# Designing a minibinder for a Bacillales radical SAM protein

The target is a radical SAM protein from Bacillales, possibly a single domain of it: MSNYFHYVERLGIEIPVLDVDWEAYPSEVRVEILLRWEQIRGAIPDRIMKLEASIIYKQNQLDREDDFPTSCRLNSEIADLASIINDLHLWFRVNQDLESKTHH

The starting binder has 89 residues: SEEEAIKILKEAIEIIKKKYPEYKEVFDALEEEVEKKGIPSDKLIFVLSDLNSYFLSVAKEMGLTDKESFKKLMKAYRELVEEVKKRFQ

In silico complex, binder last:
Amino acid sequence: MSNYFHYVERLGIEIPVLDVDWEAYPSEVRVEILLRWEQIRGAIPDRIMKLEASIIYKQNQLDREDDFPTSCRLNSEIADLASIINDLHLWFRVNQDLESKTHH
Amino acid sequence: SEEEAIKILKEAIEIIKKKYPEYKEVFDALEEEVEKKGIPSDKLIFVLSDLNSYFLSVAKEMGLTDKESFKKLMKAYRELVEEVKKRFQ
């Protein structure tokens, strides 16, 4: 049961959602959260690579596209994928050092 | 770095601009947008994403959106994209 994680469909992964300060969790629970987060984080690079491949495919299609409305649609799709990749990079940098957020 | 990516974009724009003087205004506007807004990332896929956005915005603003006009412009733009890709190697 993932009491501490929420699936975010746009990102395609579970994200930690903590209802109390990190220090308030029992040490056993903190270990459980960290181990699961490392498993989820480990899948992020592969997901980014797949999204990057999708961007490259659409950029190549855009390069050959002669229809302006279609070019605009492709550009919007590329921008959305780029935004998802950026968010995944940000989450990947949330490491087992969750204590850094207690300083802010 | 962002500075290197911007330099690469400007160099590529200048090369293609010389090759297609009929589109000088389009490429001048693209260069100005890159100068004014910068780029959020120096990674190739994000540089191309921003370039795509700038190109389509400029083409729309300058009325190069009908099928024949856009098709003519796309030839020059494809060469620009290839020059950018080559320089990021």
């Amino acid at each position: 049961m993932s009491n501490y994680f929420h699936y975010v469909e746009r990102l395609g992964i579970e994200i930690p959602v903590l209802d109390v300060d990190w220090e308030a969790y029992p040490s056993e629970v903190r270990v459980e959260i960290l181990l699961r987060w490392e498993q989820i984080r480990g899948a992020i690079p592969d997901r980014i690579m797949k999204l990057e491949a999708s961007i490259i495919y659409k950029q190549n299609q855009l390069d050959r596209e002669d229809d302006f409305p279609t070019s605009c649609r492709l550009n919007s799709e590329i921008a959305d994928l780029a935004s998802i990749i950026n968010d995944l990079h940000l989450w990947f940098r949330v490491n087992q050092d969750l204590e850094s957020k207690t300083h802010h | 770095s962002e500075e290197e990516a911007i330099k690469i974009l400007k160099e590529a724009i200048e090369i293609i601009k010389k090759k297609y003087p009929e589109y000088k205004e389009v490429f001048d506007a693209l260069e100005e947008e890159v100068e004014k807004k910068g780029i959020p990332s120096d990674k190739l896929i994000f540089v191309l994403s921003d370039l795509n956005s700038y190109f389509l915005s400029v083409a729309k603003e300058m009325g190069l959106t009908d099928k024949e006009s856009f098709k003519k412009l796309m030839k020059a733009y494809r060469e620009l994209v290839e020059e950018v890709k080559k320089r990021f190697q």

The site on the target comprises two helical stretches and the acidic loop between them. It offers hydrophobic side chains (I55, I56, L62, F68, A82, I85), polar ones (Q59, S71, N75) and a cluster of carboxylates (D63, E65, D66, D67). The binder meets it mainly with helices 3 and 4.

All structures and outcomes here are computed, with no experimental backing. Every mutation is in the binder, and each design is built from and compared with the best so far, the incumbent.

## Design 1

Problem: Would we regret ordering L48N+L56N+R78T?

Solution: Probably; predicted binding is far worse. In the incumbent, L48 rests on target Q59, L56 lies against target F68, S71 and N75, and R78 forms a salt bridge with target D66. The variant cannot be placed reliably, plausibly because it gives up both hydrophobic surface and a positive charge.

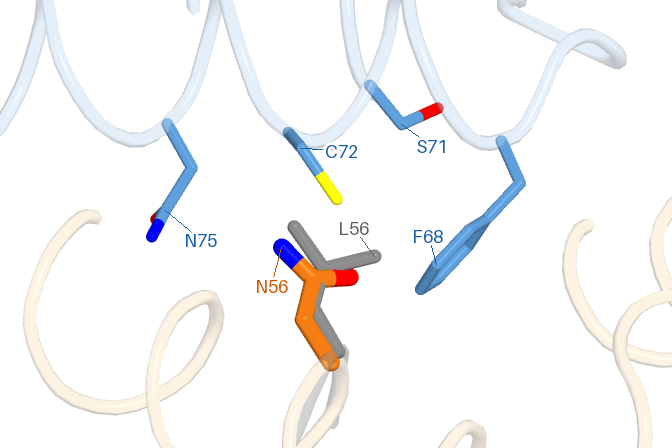
L56N is overlaid on the incumbent's pose, with the old side chain gray, the new one orange, and target F68, S71, C72 and N75 blue. Only one of the repeated predictions is pictured each time, with dashes for its possible hydrogen bonds; the description keeps to bonds found in a majority of the models.

## Design 2

Problem: Does I45M+L56F favour binding or disfavour it?

Solution: The prediction strongly disfavours it. Binder I45 sits against target E52, I55 and I56, while L56, further along helix 3, meets target F68. Both replacements stay hydrophobic, so shape may be at fault, though there is no dependable structure to check.

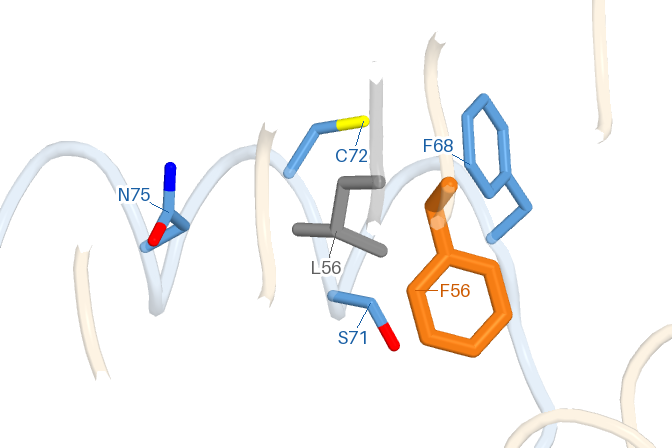
L56F is overlaid beside target F68, S71, C72 and N75.

## Design 3

Problem: Does S49D+F70I reduce binding?

Solution: Yes, predicted binding drops sharply, and no clear binding mode emerges. Binder S49 only grazes the target, whereas F70 on helix 4 covers target D66, D67, F68 and S71. Losing that ring could hurt, as could placing a charge near target I78 and A79.

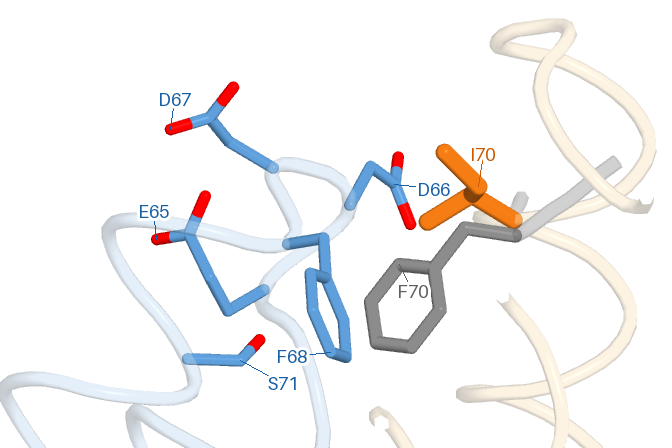
F70I is overlaid near target D66, D67, F68 and S71.

## Design 4

Problem: Which binds more strongly, T65L+K71H or the incumbent?

Solution: The incumbent, by a wide predicted margin. Its loop residue T65 touches target F68, and its K71 lies against target D66. The new contacts are uncertain, but a mostly neutral histidine may suit that acidic neighbour less well, and leucine may disturb the binder's loop.

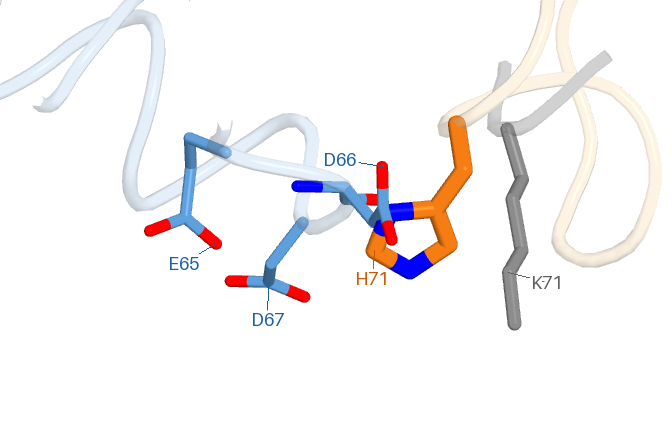
K71H is overlaid beside target E65, D66 and D67.

## Design 5

Problem: Does binding rise after F46R+F70S?

Solution: No, it is predicted to fall steeply. Binder F46 covers target A82 and I85, a nonpolar patch ill suited to arginine, and serine can hardly match the spread of binder F70 over the target loop. Either loss might explain why no convincing complex is modelled.

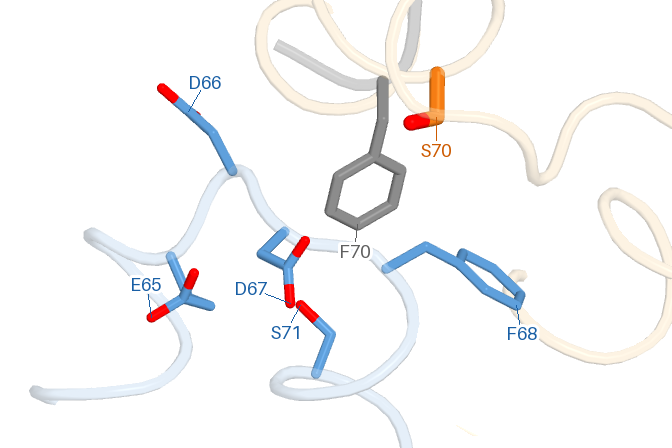
F70S is shown with target D66, D67, F68 and S71.

## Design 6

Problem: Would N52V+K60L make the complex more or less stable?

Solution: Much less stable, as computed. On binder helix 3, N52 contacts target L62 and K60 contacts target F68. Hydrophobic replacements sound reasonable beside such partners, yet the variant has no trustworthy placement, and the old contacts do not explain why.

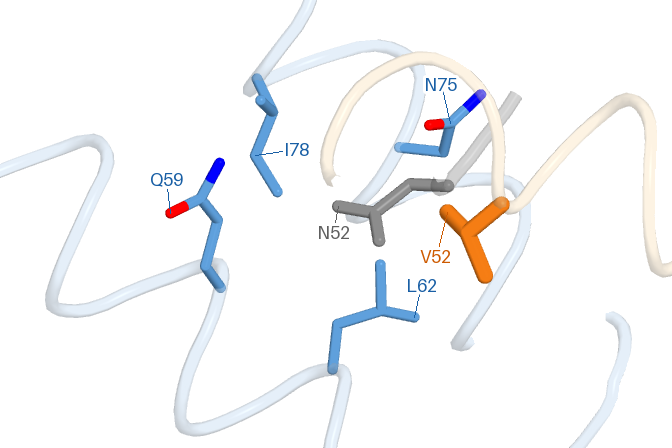
N52V is overlaid among target Q59, L62, N75 and I78.

## Design 7

Problem: Is L48I+N52D an order we would regret?

Solution: Probably, since modelled binding is far poorer and the docking is unresolved. Binder L48 and N52 touch target Q59 and L62, respectively. Isoleucine branches close to the helix backbone, and aspartate puts a charge beside a leucine; either could be costly.

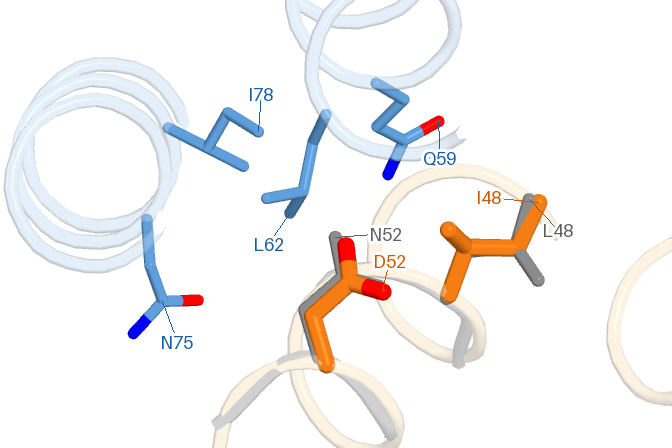
L48I+N52D is overlaid near target Q59, L62, N75 and I78.

## Design 8

Problem: Is binding favoured or disfavoured by L48F+T65I?

Solution: Heavily disfavoured in the prediction. The mutations enlarge the binder side chains that touch target Q59 and F68, and remove a hydroxyl from the binder's loop. Crowding is a possible cause, but the variant's position is too uncertain to show it.

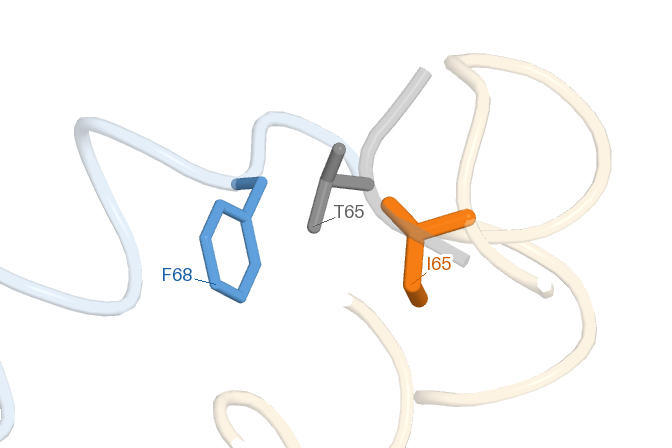
T65I is overlaid next to target F68.

## Design 9

Problem: Does F46Y+S49D weaken binding?

Solution: Yes, a large loss is predicted, with no settled arrangement of the partners. Tyrosine adds a hydroxyl to the ring facing target A82 and I85, and aspartate adds charge near target I78 and A79. This nonpolar face may offer little compensation for stripping water from such groups.

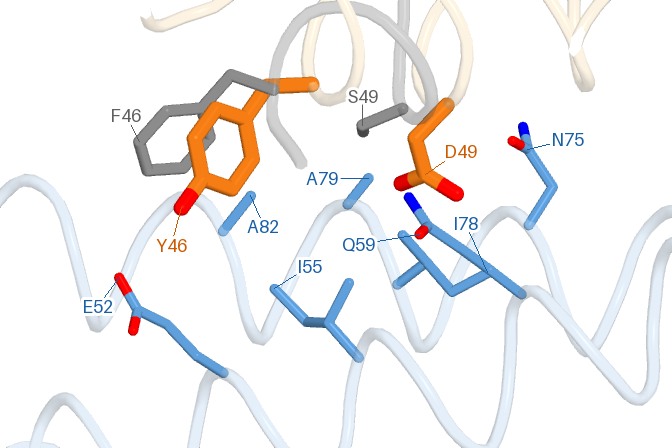
F46Y+S49D is overlaid near target I55, N75, I78, A79 and A82.

## Design 10

Problem: How does I45W+R78E rank against the incumbent?

Solution: The variant is predicted to bind more strongly and becomes the incumbent. Binder W45 keeps only target I55 from isoleucine's partners, and E78 gives up arginine's bonds to target D63 and D66.

Elsewhere, binder N52 gains a hydrogen bond to target Q59 and L56 reaches target C72, while K60 leaves target F68 and S53 loses its backbone hydrogen bond to target N75. A small shift in seating may help, but these contacts do not clearly explain the gain.

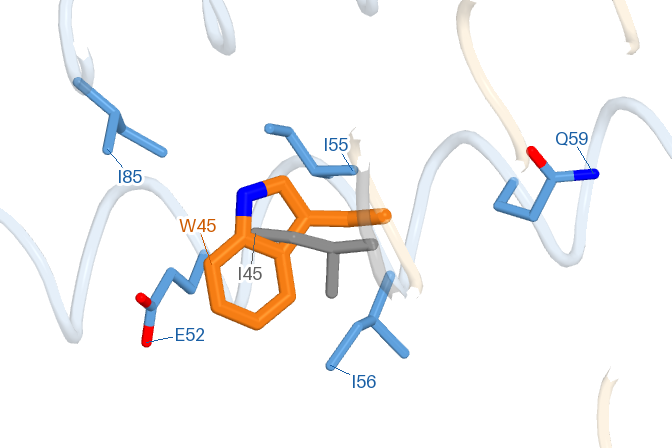
I45W is shown with target E52, I55, I56 and Q59.

## Design 11

Problem: Does binding go up with L56F+F70H?

Solution: No, predicted binding falls a long way. Binder L56 and F70 both lean on target F68 and S71. Enlarging one while making the other smaller and more polar may spoil their shared fit, although no reliable complex is available to inspect.

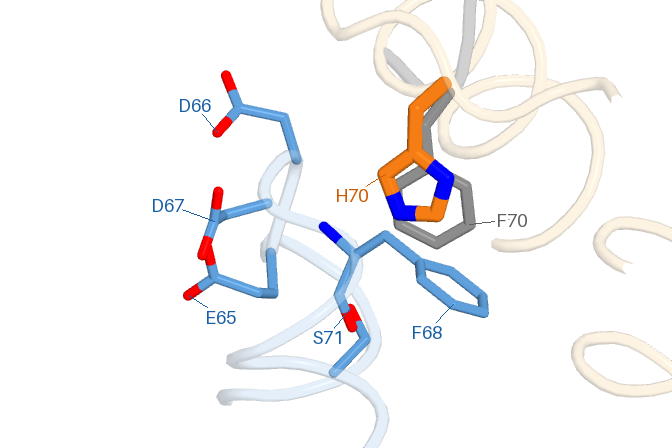
F70H is overlaid beside target D66, D67, F68 and S71.

## Design 12

Problem: With S49T+N52Y+S53L, is the complex more or less stable?

Solution: It is expected to be far less stable, and its geometry is unclear. The mutations replace binder N52 and S53, which hydrogen-bond to target Q59 and N75, respectively. All three also add bulk to the middle of helix 3, where room may be limited.

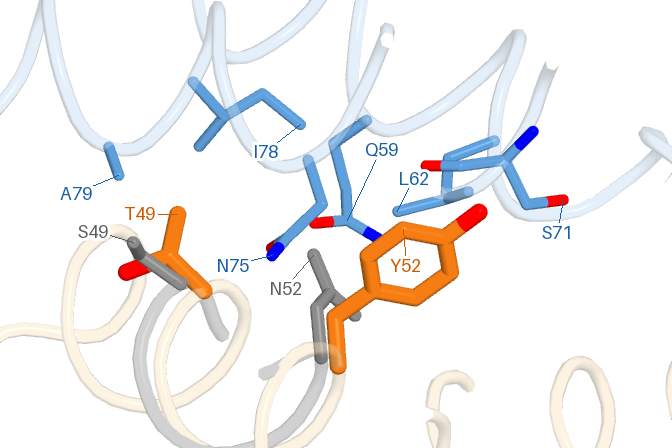
S49T+N52Y is overlaid among target Q59, L62, N75 and I78.

## Design 13

Problem: Would we be sorry to have ordered F46M+E78R+V81I?

Solution: Probably; computed binding gets worse. Binder R78 recovers its bonds to target D63 and D66, and I81, like the valine before it, only brushes the target. Binder M46 keeps target A82 but loses I85, which may outweigh anything arginine restores.

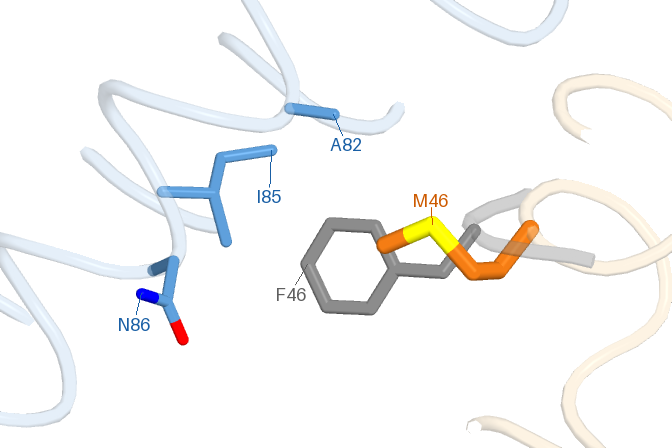
F46M is shown with target A82, I85 and N86.

## Design 14

Problem: Does M74K+E78R+E82S work for binding or against it?

Solution: For it, according to the prediction, and all three mutations carry forward. Where binder M74 simply rested on target D63, K74 hydrogen-bonds to the backbone of target L62 and E65. Binder R78 bonds to the backbone of target D63 and pairs with target D66. Binder S82 makes no lasting contact but removes a negative charge near target D63.

Helix 4 thus appears to complement the acidic loop better, though no single mutation can take the credit.

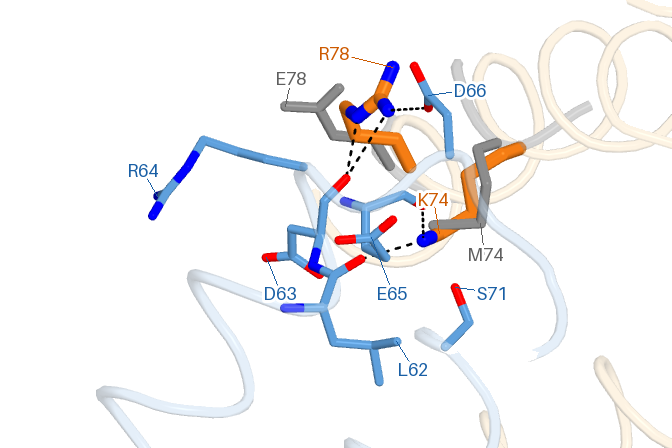
M74K+E78R is shown with target L62, D63, E65 and D66.

## Design 15

Problem: Does W45I+Y54I reduce binding?

Solution: No, predicted binding increases, giving a new incumbent. Binder I45 regains target E52 and I56 alongside I55, plus a backbone hydrogen bond to target Q59. Meanwhile, binder F46 loses target N86, and N52 loses hydrogen bonds to target Q59 and N75.

Isoleucine's broader contact may help, but tryptophan also featured in an improvement. Binder position 54 has no persistent target contact before or after, yet it could contribute indirectly.

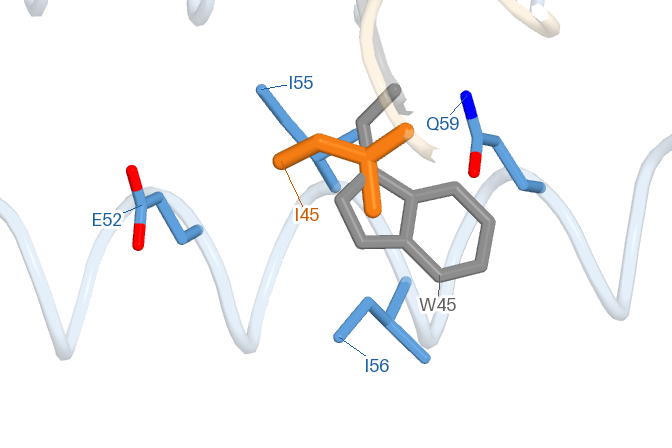
W45I is shown with target E52, I55, I56 and Q59.

## Design 16

Problem: Between N52Y+R78A and the incumbent, which binds more tightly?

Solution: The incumbent is predicted to. Binder Y52 keeps target L62 and adds N75, but A78 cannot reach target D63 or D66, and K74 no longer rests against target D63. The added aromatic contact seemingly fails to repay the losses around the acidic loop.

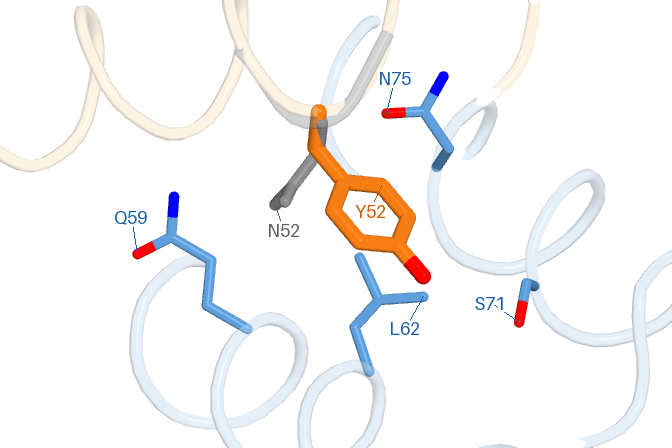
N52Y is shown with target Q59, L62, S71 and N75.

## Design 17

Problem: Does L56F+K85L raise binding?

Solution: No, modelled binding falls greatly. Binder F56 trades target C72 for L62, and L85 loses lysine's faint contact with target N60. Binder N52 gains hydrogen bonds to target Q59 and N75, but I45 loses target I56 and its bond to target Q59. The larger ring may be displacing helix 3.

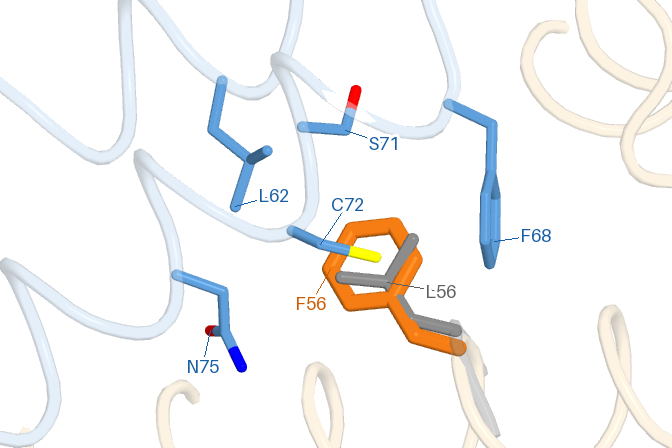
L56F is shown with target L62, F68, S71, C72 and N75.

## Design 18

Problem: Would A59T+F70W stabilise or destabilise the complex?

Solution: It is computed to destabilise it. Binder T59 now rests on target F68, and W70 loses target D67 but hydrogen-bonds to target S71 and the E65 backbone. Binder K67 and K74 also gain contacts around the acidic loop.

At the other end, binder K43 loses its salt bridge to target E52, and I45 loses its hold on target I56 and Q59. Local gains may come at the expense of the overall fit.

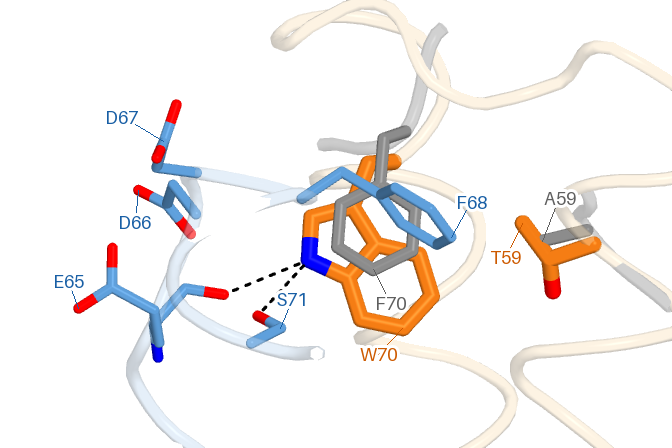
A59T+F70W is shown with target E65, D66, F68 and S71.

## Design 19

Problem: Would ordering F70A+K74H be cause for regret?

Solution: Probably; predicted binding is much worse. Binder A70 scarcely reaches the surface phenylalanine covered, and H74 keeps only the bond to the backbone of target E65. Binder L48 picks up target Q59 and K85 pairs with target D63, apparently too little to compensate.

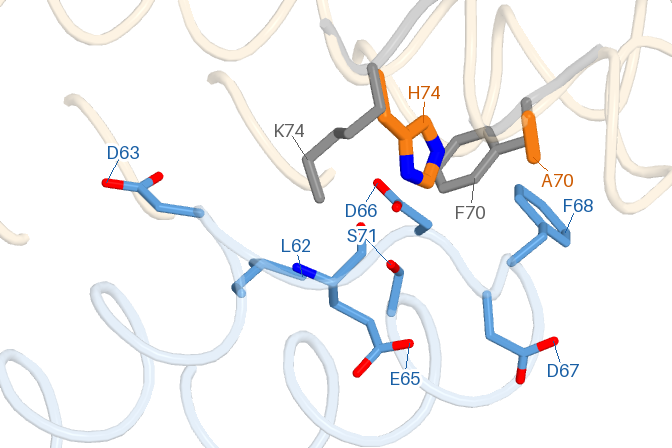
F70A+K74H is shown with target L62, D63, E65, D66 and F68.

## What this target wants

The best overall is design 15, which is predicted to bind far better than the start and differs from it by Y54I+M74K+E82S: SEEEAIKILKEAIEIIKKKYPEYKEVFDALEEEVEKKGIPSDKLIFVLSDLNSIFLSVAKEMGLTDKESFKKLKKAYRELVSEVKKRFQ

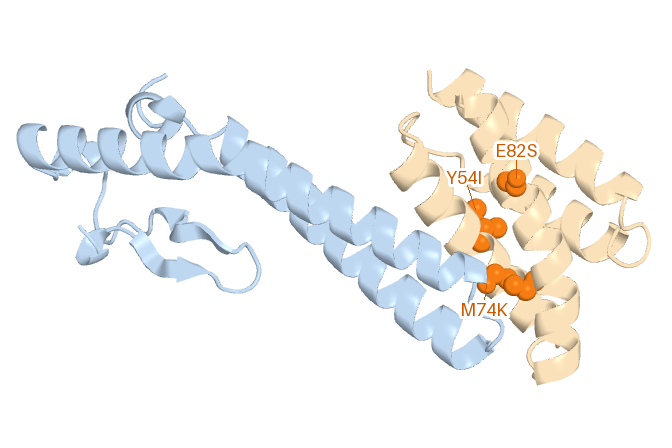
The final complex shows the target in pale blue, the binder in pale orange, and the side chains of Y54I+M74K+E82S as orange spheres.

On binder helix 3, the predictions favour hydrophobic side chains of particular shapes: I45 against target I55 and I56, F46 over target A82 and I85, and L56 beside target F68 and C72. Position 45 can also accommodate tryptophan. Between these anchors, the small polar N52 and S53 meet target L62 and N75.

On binder helix 4, they favour phenylalanine at 70, against target D66, D67, F68 and S71. The best design adds long, positive K74 and R78, which reach the target's backbone and acidic cluster, and a neutral residue at 82. Arginine is not indispensable, since one improvement carries E78.

The predictions argue against phenylalanine at binder position 56, aspartate at 49, and replacing F46, N52 or F70. Because the mutations always come in groups, these are recurring patterns rather than isolated effects. Overall, the predictions favour keeping the hydrophobic anchors seated at both ends of the site while matching helix 4 to the target's acidic loop.